# Designing a nanobody against a Haladaptatus DUF7344 protein

A tryptophan on a helix was the most distinctive residue of this site on a DUF7344 domain-containing protein from Haladaptatus. The binder was a nanobody (VHH).

Target sequence: MELLEFLDTVGPDVLLSTPDAVYELLKNEQRRHLVLFLSEQETATPISLLATNVASRSQGIPVTDVTQSEQEWVRIRLEQEHLPRLADYGILSWTYGEDMVDPIPSVLPLDEE

Starting nanobody: EVQLVESGGGVVQPGGSLRLSCAASGFLLSTASFYWYRQAAGIERELIASINTDDVTHYVDSVKGRFTISRDNSENTMYLQMNSLRAEDTGLYYCASVKRVSPSSKEKVTYWGQGTLVTVSS

The two are predicted to dock like this:
Amino acid sequence: MELLEFLDTVGPDVLLSTPDAVYELLKNEQRRHLVLFLSEQETATPISLLATNVASRSQGIPVTDVTQSEQEWVRIRLEQEHLPRLADYGILSWTYGEDMVDPIPSVLPLDEE
Amino acid sequence: EVQLVESGGGVVQPGGSLRLSCAASGFLLSTASFYWYRQAAGIERELIASINTDDVTHYVDSVKGRFTISRDNSENTMYLQMNSLRAEDTGLYYCASVKRVSPSSKEKVTYWGQGTLVTVSS
Repeated sequence: MELLEFLDTVGPDVLLSTPDAVYELLKNEQRRHLVLFLSEQETATPISLLATNVASRSQGIPVTDVTQSEQEWVRIRLEQEHLPRLADYGILSWTYGEDMVDPIPSVLPLDEE
Repeated sequence: EVQLVESGGGVVQPGGSLRLSCAASGFLLSTASFYWYRQAAGIERELIASINTDDVTHYVDSVKGRFTISRDNSENTMYLQMNSLRAEDTGLYYCASVKRVSPSSKEKVTYWGQGTLVTVSS
């Protein structure tokens, strides 16, 4: 998934007044997987399930192959790095400590090949 | 009052080592998970290492094998041992911890240190 195709899919309402800052935010591959996953959901996702799915996509492995240690590390990165940053830019609404993450309904799939 | 104070930053040559310290006050280190972040100029602050209350550690790939997070509960202090330093390790290093807003609340707040500067220069 190319970054430019991702940006075209998310739409201008998600891309804020600071294009360079948003571009830097989306350089992180794991964060791109997170945003895409949340755009595919219709209801709030538990952080533990979100961590498993992001780990699966980032490594290209089935969700059943994600170890507890891998899920824990991704969950830590979600809570301590990714979700606060996305909330700061208004891409999603999340308060630290919440166990559920709301979907991003304005985001479309990046690409149909 | 919860407070985190980093120290141990400085200037070091490539291949050198530094040990950063993060002294905690206002809570017991043994009751919380702790984190090290770094921020290079013009780049977002990045999580690089974590340690939980059972001493389970995690690292980003770029520092794995070179950096070691640890803690000394008797000194209420966390450490980051940094070996084999490279120019790309230059940045401001922060420690952080998380605490519930209250015992009955699910809401949490992150406490940050003020940062300690590490410069790796030839």

All structures and binding outcomes here were predicted by computer, and none was measured. Numbering runs sequentially along each chain and follows no antibody scheme.

At the start, the target's helical residues W73, I76 and Q80 lay against nanobody residues Y35, L47, S50 and H58. The nanobody's E44 formed salt bridges with target R31 and R85, while CDR3, its third binding loop, met a target loop around Y96. Each round tested a mutation on the parent, meaning the best design so far.

## CDR2 and CDR1

In round 1, S50L came out far behind the starting design in the prediction. The serine, in CDR2, had rested against target I76, and with leucine the nanobody could no longer be placed reliably on the target. Leucine might seem a natural partner for isoleucine, but it is much larger than serine, and there was probably no room for it.

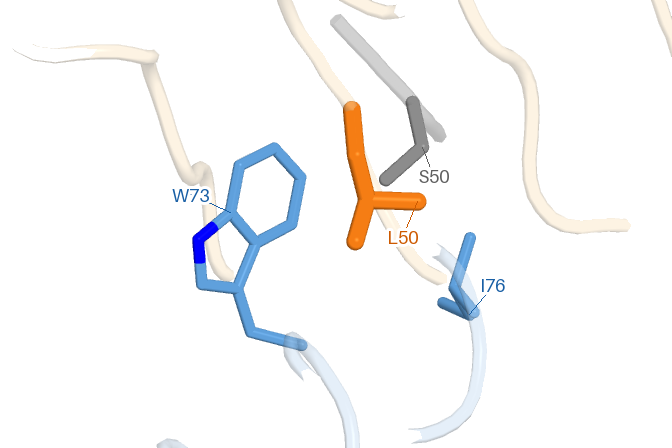
S50L is shown near target W73 and I76, with the old side chain in gray, the new one in orange and target residues in blue. Only one of the repeated predictions is pictured each time, with dashes for its possible hydrogen bonds; the text counts only contacts that most of the models share.

Round 2 tried S33D in CDR1, which was predicted to be helpful and became part of the parent. Neither serine nor aspartate made a lasting contact with the target, so the contacts did not explain the gain.

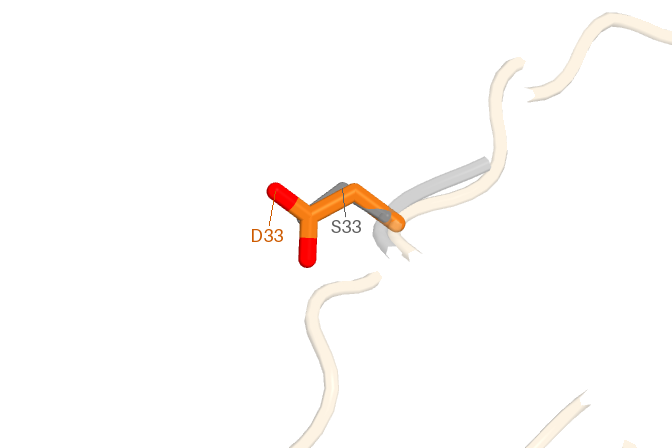
S33D is shown with no target residue close enough to be drawn.

## Side chains near target Q80 and Y96

V98W, in round 3, ranked better and was carried forward. This CDR3 position lay against target Y96 both before and after the mutation. Tryptophan offers a broad, flat ring system where valine has only a short branch, so it may have covered the tyrosine more fully.

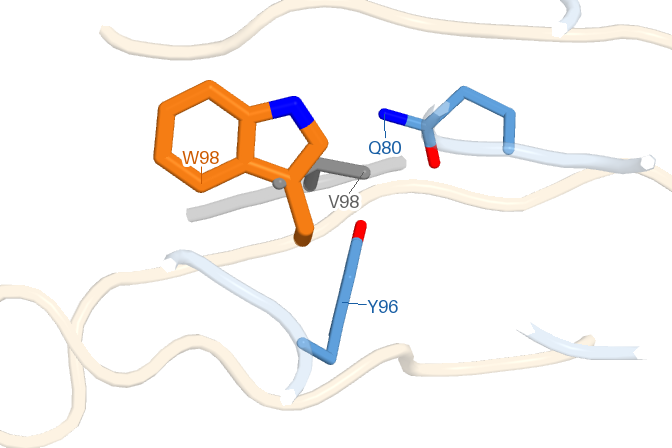
V98W is shown with target Q80 and Y96.

In round 4, Y35F was predicted to be harmless but no improvement, and the parent kept its tyrosine. Phenylalanine preserved this CDR1 residue's packing against target I76 and Q80, although the nanobody's L47 lost touch with target E81. The two side chains differ only by a hydroxyl group, which suggested that the ring did the useful work.

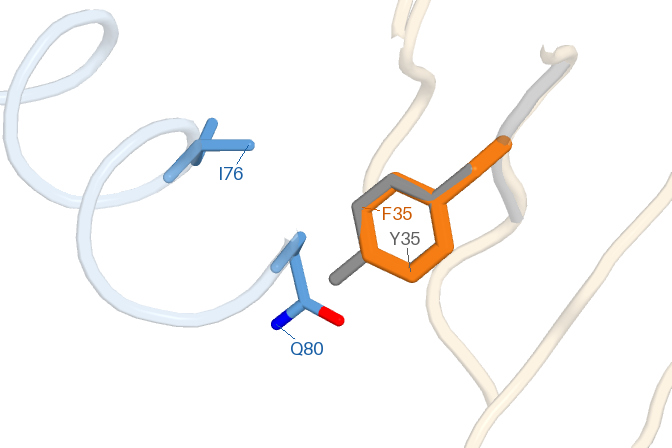
Y35F appears beside target I76 and Q80.

## CDR3 along the target loop

Round 5 introduced E107Y, which came out ahead in the prediction and gave the new parent. Glutamate had touched target T95, whereas tyrosine reached both T95 and E98. Elsewhere, framework residue V60 came into contact with target W73. The ring probably supplied more packing surface, and removing a negative charge near the acidic E98 may also have helped.

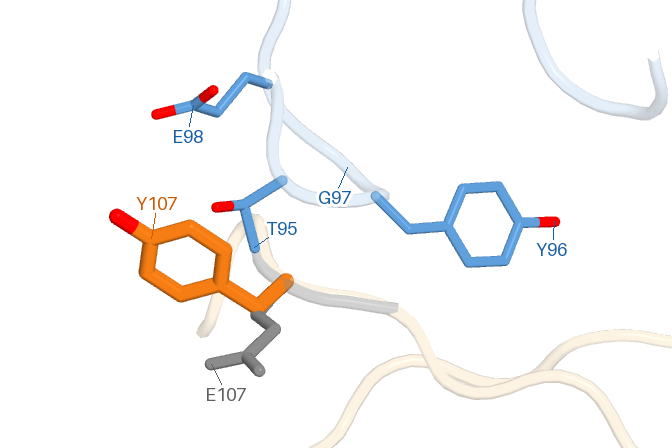
E107Y is shown with target T95, Y96, G97 and E98.

At the same position, Y107K ranked worse in round 6, so tyrosine stayed. Lysine kept the contact with target T95 but not with E98. The nanobody also lost the hydrogen bond from its R45 backbone to target R85, and the contact of its V60 with target W73. Although lysine and glutamate carry opposite charges, no salt bridge appeared, suggesting that ring packing mattered more here than charge.

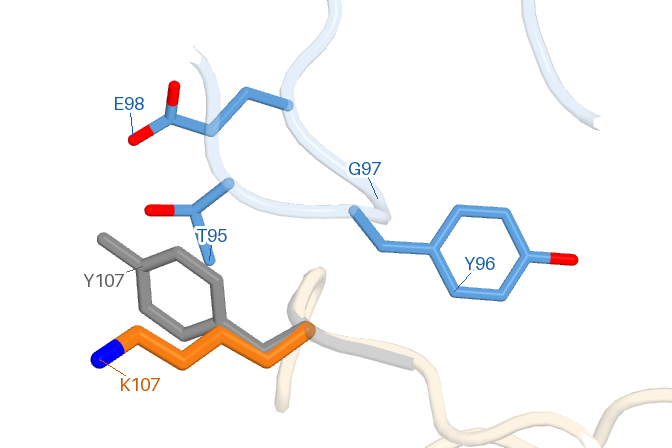
Y107K appears alongside the target loop from T95 to E98.

## Contacts with target W73 and Y96

In round 7, H58V was predicted to be very harmful and was discarded. The CDR2 histidine had lain against target S69 and W73, and the valine variant yielded no trustworthy model of the complex. A short, branched side chain probably could not replace the flat imidazole ring next to the tryptophan.

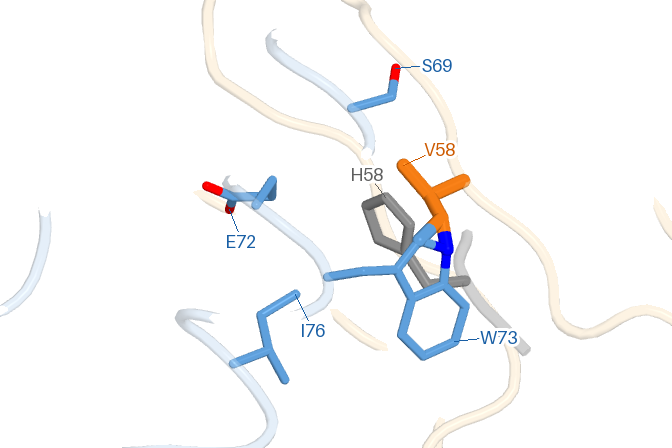
H58V is shown with target S69, E72, W73 and I76.

K108I fell far behind the parent in the round 8 prediction. In CDR3, the lysine had packed against target Y96 and G97, with a hydrogen bond joining its backbone to that of Y96. With isoleucine, the nanobody's placement became uncertain. Isoleucine has the same backbone groups, so its bulk near the main chain may have disturbed the close approach that the bond required.

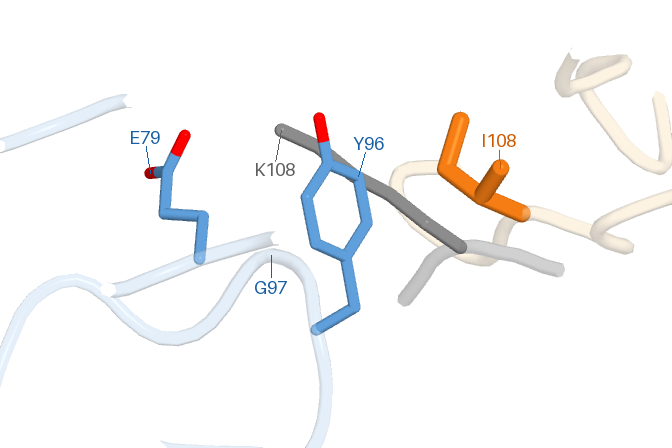
K108I is shown near target E79, Y96 and G97.

Round 9 tested the reversal W98V, which ranked worse and left tryptophan in the parent. Valine still touched target Y96, but the nanobody's V60 lost its contact with target W73. The result agreed with round 3 and showed that the predicted advantage of the large ring persisted with Y107 present.

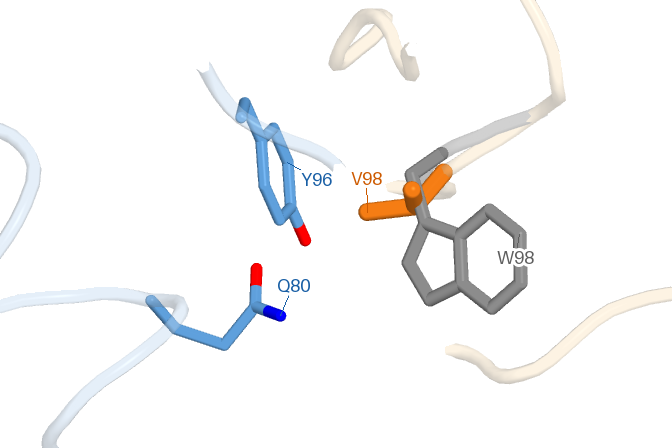
W98V appears with target Q80 and Y96.

## CDR2 against the target helix

Y59W, in round 10, came out about level with the parent and was not adopted. Either residue hydrogen-bonded to target W73 through its own backbone, which may be why exchanging the rings mattered little. Nearby, the nanobody's H58 gained a contact with target I76, while its V60 lost the one with W73.

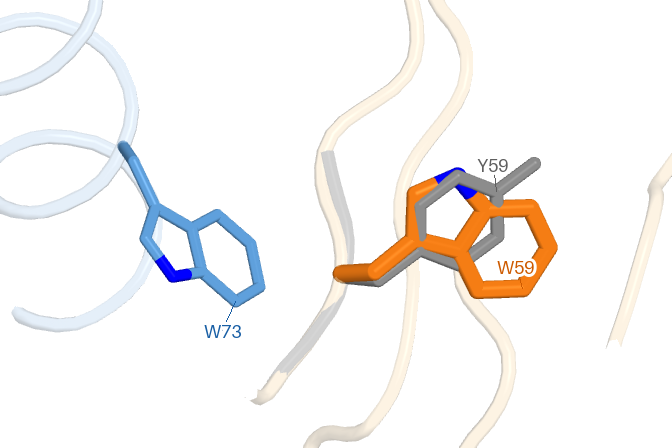
Y59W is shown beside target W73.

In round 11, H58K ranked far worse than the parent. Where histidine had packed against target S69 and W73, lysine gave no dependable binding arrangement. Lysine is long and polar, unlike the valine of round 7, yet it also lacks a ring. Reach and polarity alone thus seemed insufficient at this position.

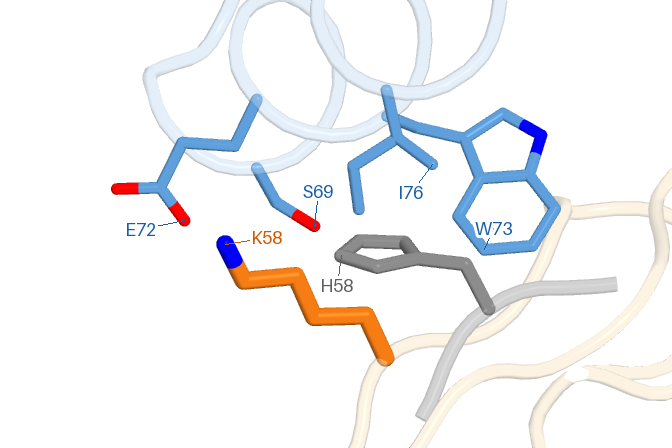
H58K appears with target S69, E72, W73 and I76.

## The margins of the CDR3 contact

Round 12 brought T110W, which was predicted to be strongly harmful and was dropped. Threonine had only grazed target Y96, and with tryptophan the complex could not be modelled with confidence. The large ring may have crowded Y96 or the nanobody's own W98, since a light contact need not mean that there is space to fill.

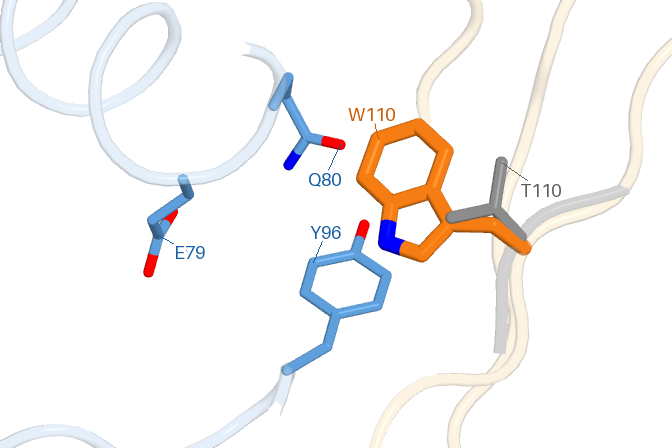
T110W is shown near target E79, Q80 and Y96, with the variant laid onto the parent's pose.

K106S came out far behind in the prediction for round 13, and lysine was retained. It had only brushed target Y96, G97 and E98, and serine kept just a faint contact with G97. Elsewhere, the nanobody lost its R45 hydrogen bond to target R85, its V60 contact with W73 and its Y107 contact with E98. The lysine's own light contacts hardly explained so large an effect. It may have supported the shape of CDR3 or offered a favorable charge near target E98.

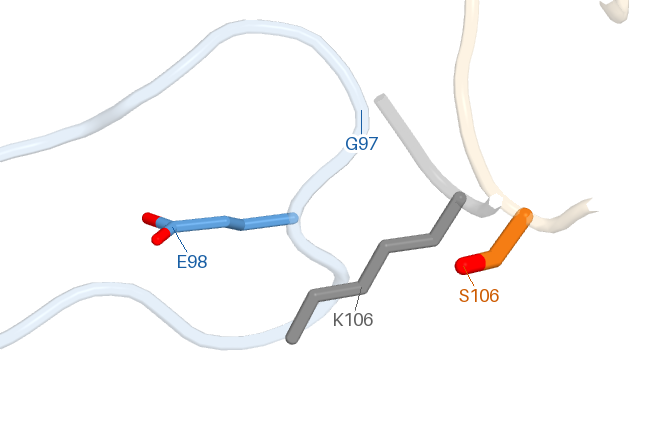
K106S is shown with target G97 and E98.

In round 14, V109N ranked about the same as the parent, which stayed unchanged. Both valine and asparagine only skimmed target Y96, though the variant lacked the contact between nanobody V60 and target W73. Tolerance of a polar replacement suggested that this side chain contributed little to the interface.

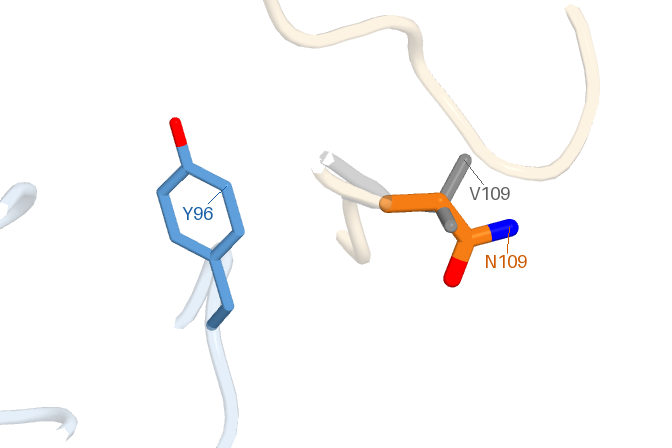
V109N appears next to target Y96.

## Packing around the target's aromatic rings

W98M, in round 15, ranked far worse and was not kept. Methionine still touched target Y96 and added a contact with Q80. However, the nanobody's K108 lost both its backbone hydrogen bond with target Y96 and its packing against G97, and V60 parted from target W73. Taken with the valine results, this suggested that the broad, rigid tryptophan seated CDR3 best, and that flexible methionine disturbed the backbone pairing in a way valine had not.

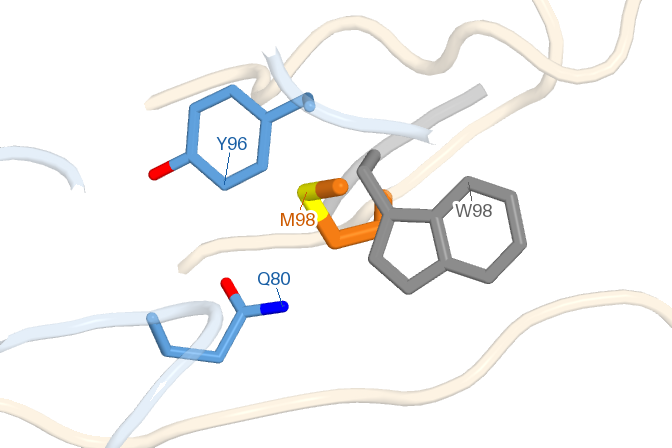
W98M is shown with target Q80 and Y96.

In round 16, H58L was predicted to be very harmful, so histidine remained. Its packing against target S69 and W73 gave way to a complex with no reliable orientation. Leucine is closer to histidine in size than valine is, but hydrophobic bulk was apparently not enough. All three replacements pointed to a need for histidine's flat shape, its particular hydrogen-bonding chemistry, or both.

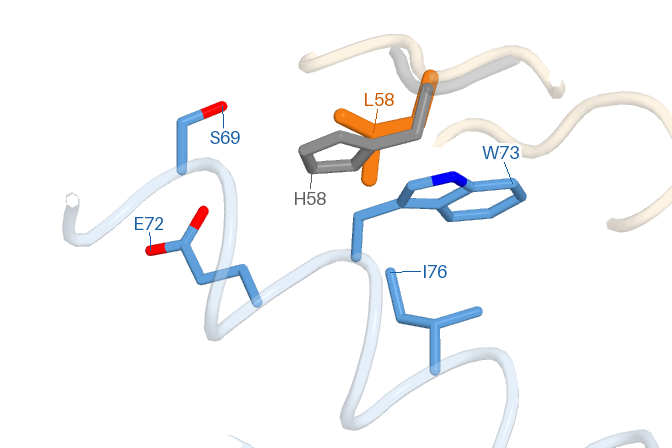
H58L is shown with target S69, E72, W73 and I76, with the variant laid onto the parent's pose.

Round 17 tested K108Y, which came out far behind in the prediction and was set aside. Lysine had paired its backbone with target Y96 and lain against Y96 and G97, whereas tyrosine left the binding geometry unresolved. As with isoleucine, a wider and stiffer side chain may not have fitted where slender lysine did. Both mutations also removed a positive charge, so shape and charge could not be separated.

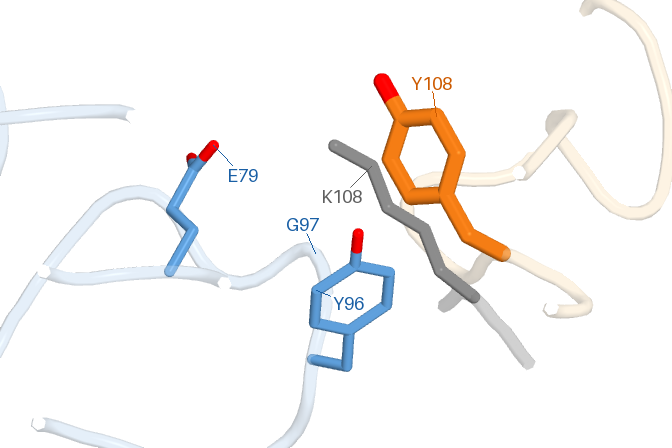
K108Y appears near target E79, Y96 and G97.

## The interface as a whole

The best design was the parent established in round 5, S33D+V98W+E107Y. It ranked far better than the starting nanobody, and its interface was predicted with confidence.

Final nanobody: EVQLVESGGGVVQPGGSLRLSCAASGFLLSTADFYWYRQAAGIERELIASINTDDVTHYVDSVKGRFTISRDNSENTMYLQMNSLRAEDTGLYYCASWKRVSPSSKYKVTYWGQGTLVTVSS

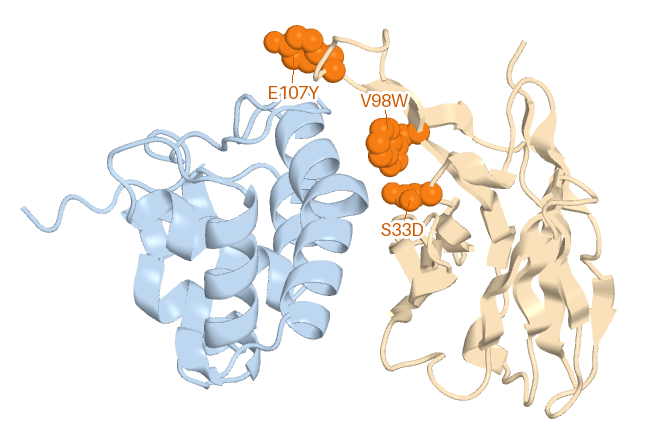
The whole final complex is shown with the target in pale blue, the nanobody in pale orange and the side chains changed by S33D+V98W+E107Y as orange spheres.

Along the target loop from T95 to E98, the predictions favored aromatic side chains in CDR3: tryptophan at 98 against target Y96, and tyrosine at 107 against target T95 and E98. They also favored lysine at 108, whose backbone paired with the loop, and at 106, despite its light contact. Aspartate was preferred to serine at nanobody position 33, for no reason evident in the contacts.

Against the target's helical W73, I76 and Q80, the predictions favored histidine at nanobody position 58, a small residue at 50 and an aromatic ring at 35. Framework residues Y37, E44, R45 and L47 supplied hydrogen bonds, salt bridges and packing, but were never mutated, so their preferences remained unknown. Positions 59 and 109 tolerated the replacements tried.

The changes to avoid, according to the predictions, were added bulk at nanobody positions 50 and 110, loss of the ring at 58, 98 or 107, and replacement of the lysines at 106 and 108.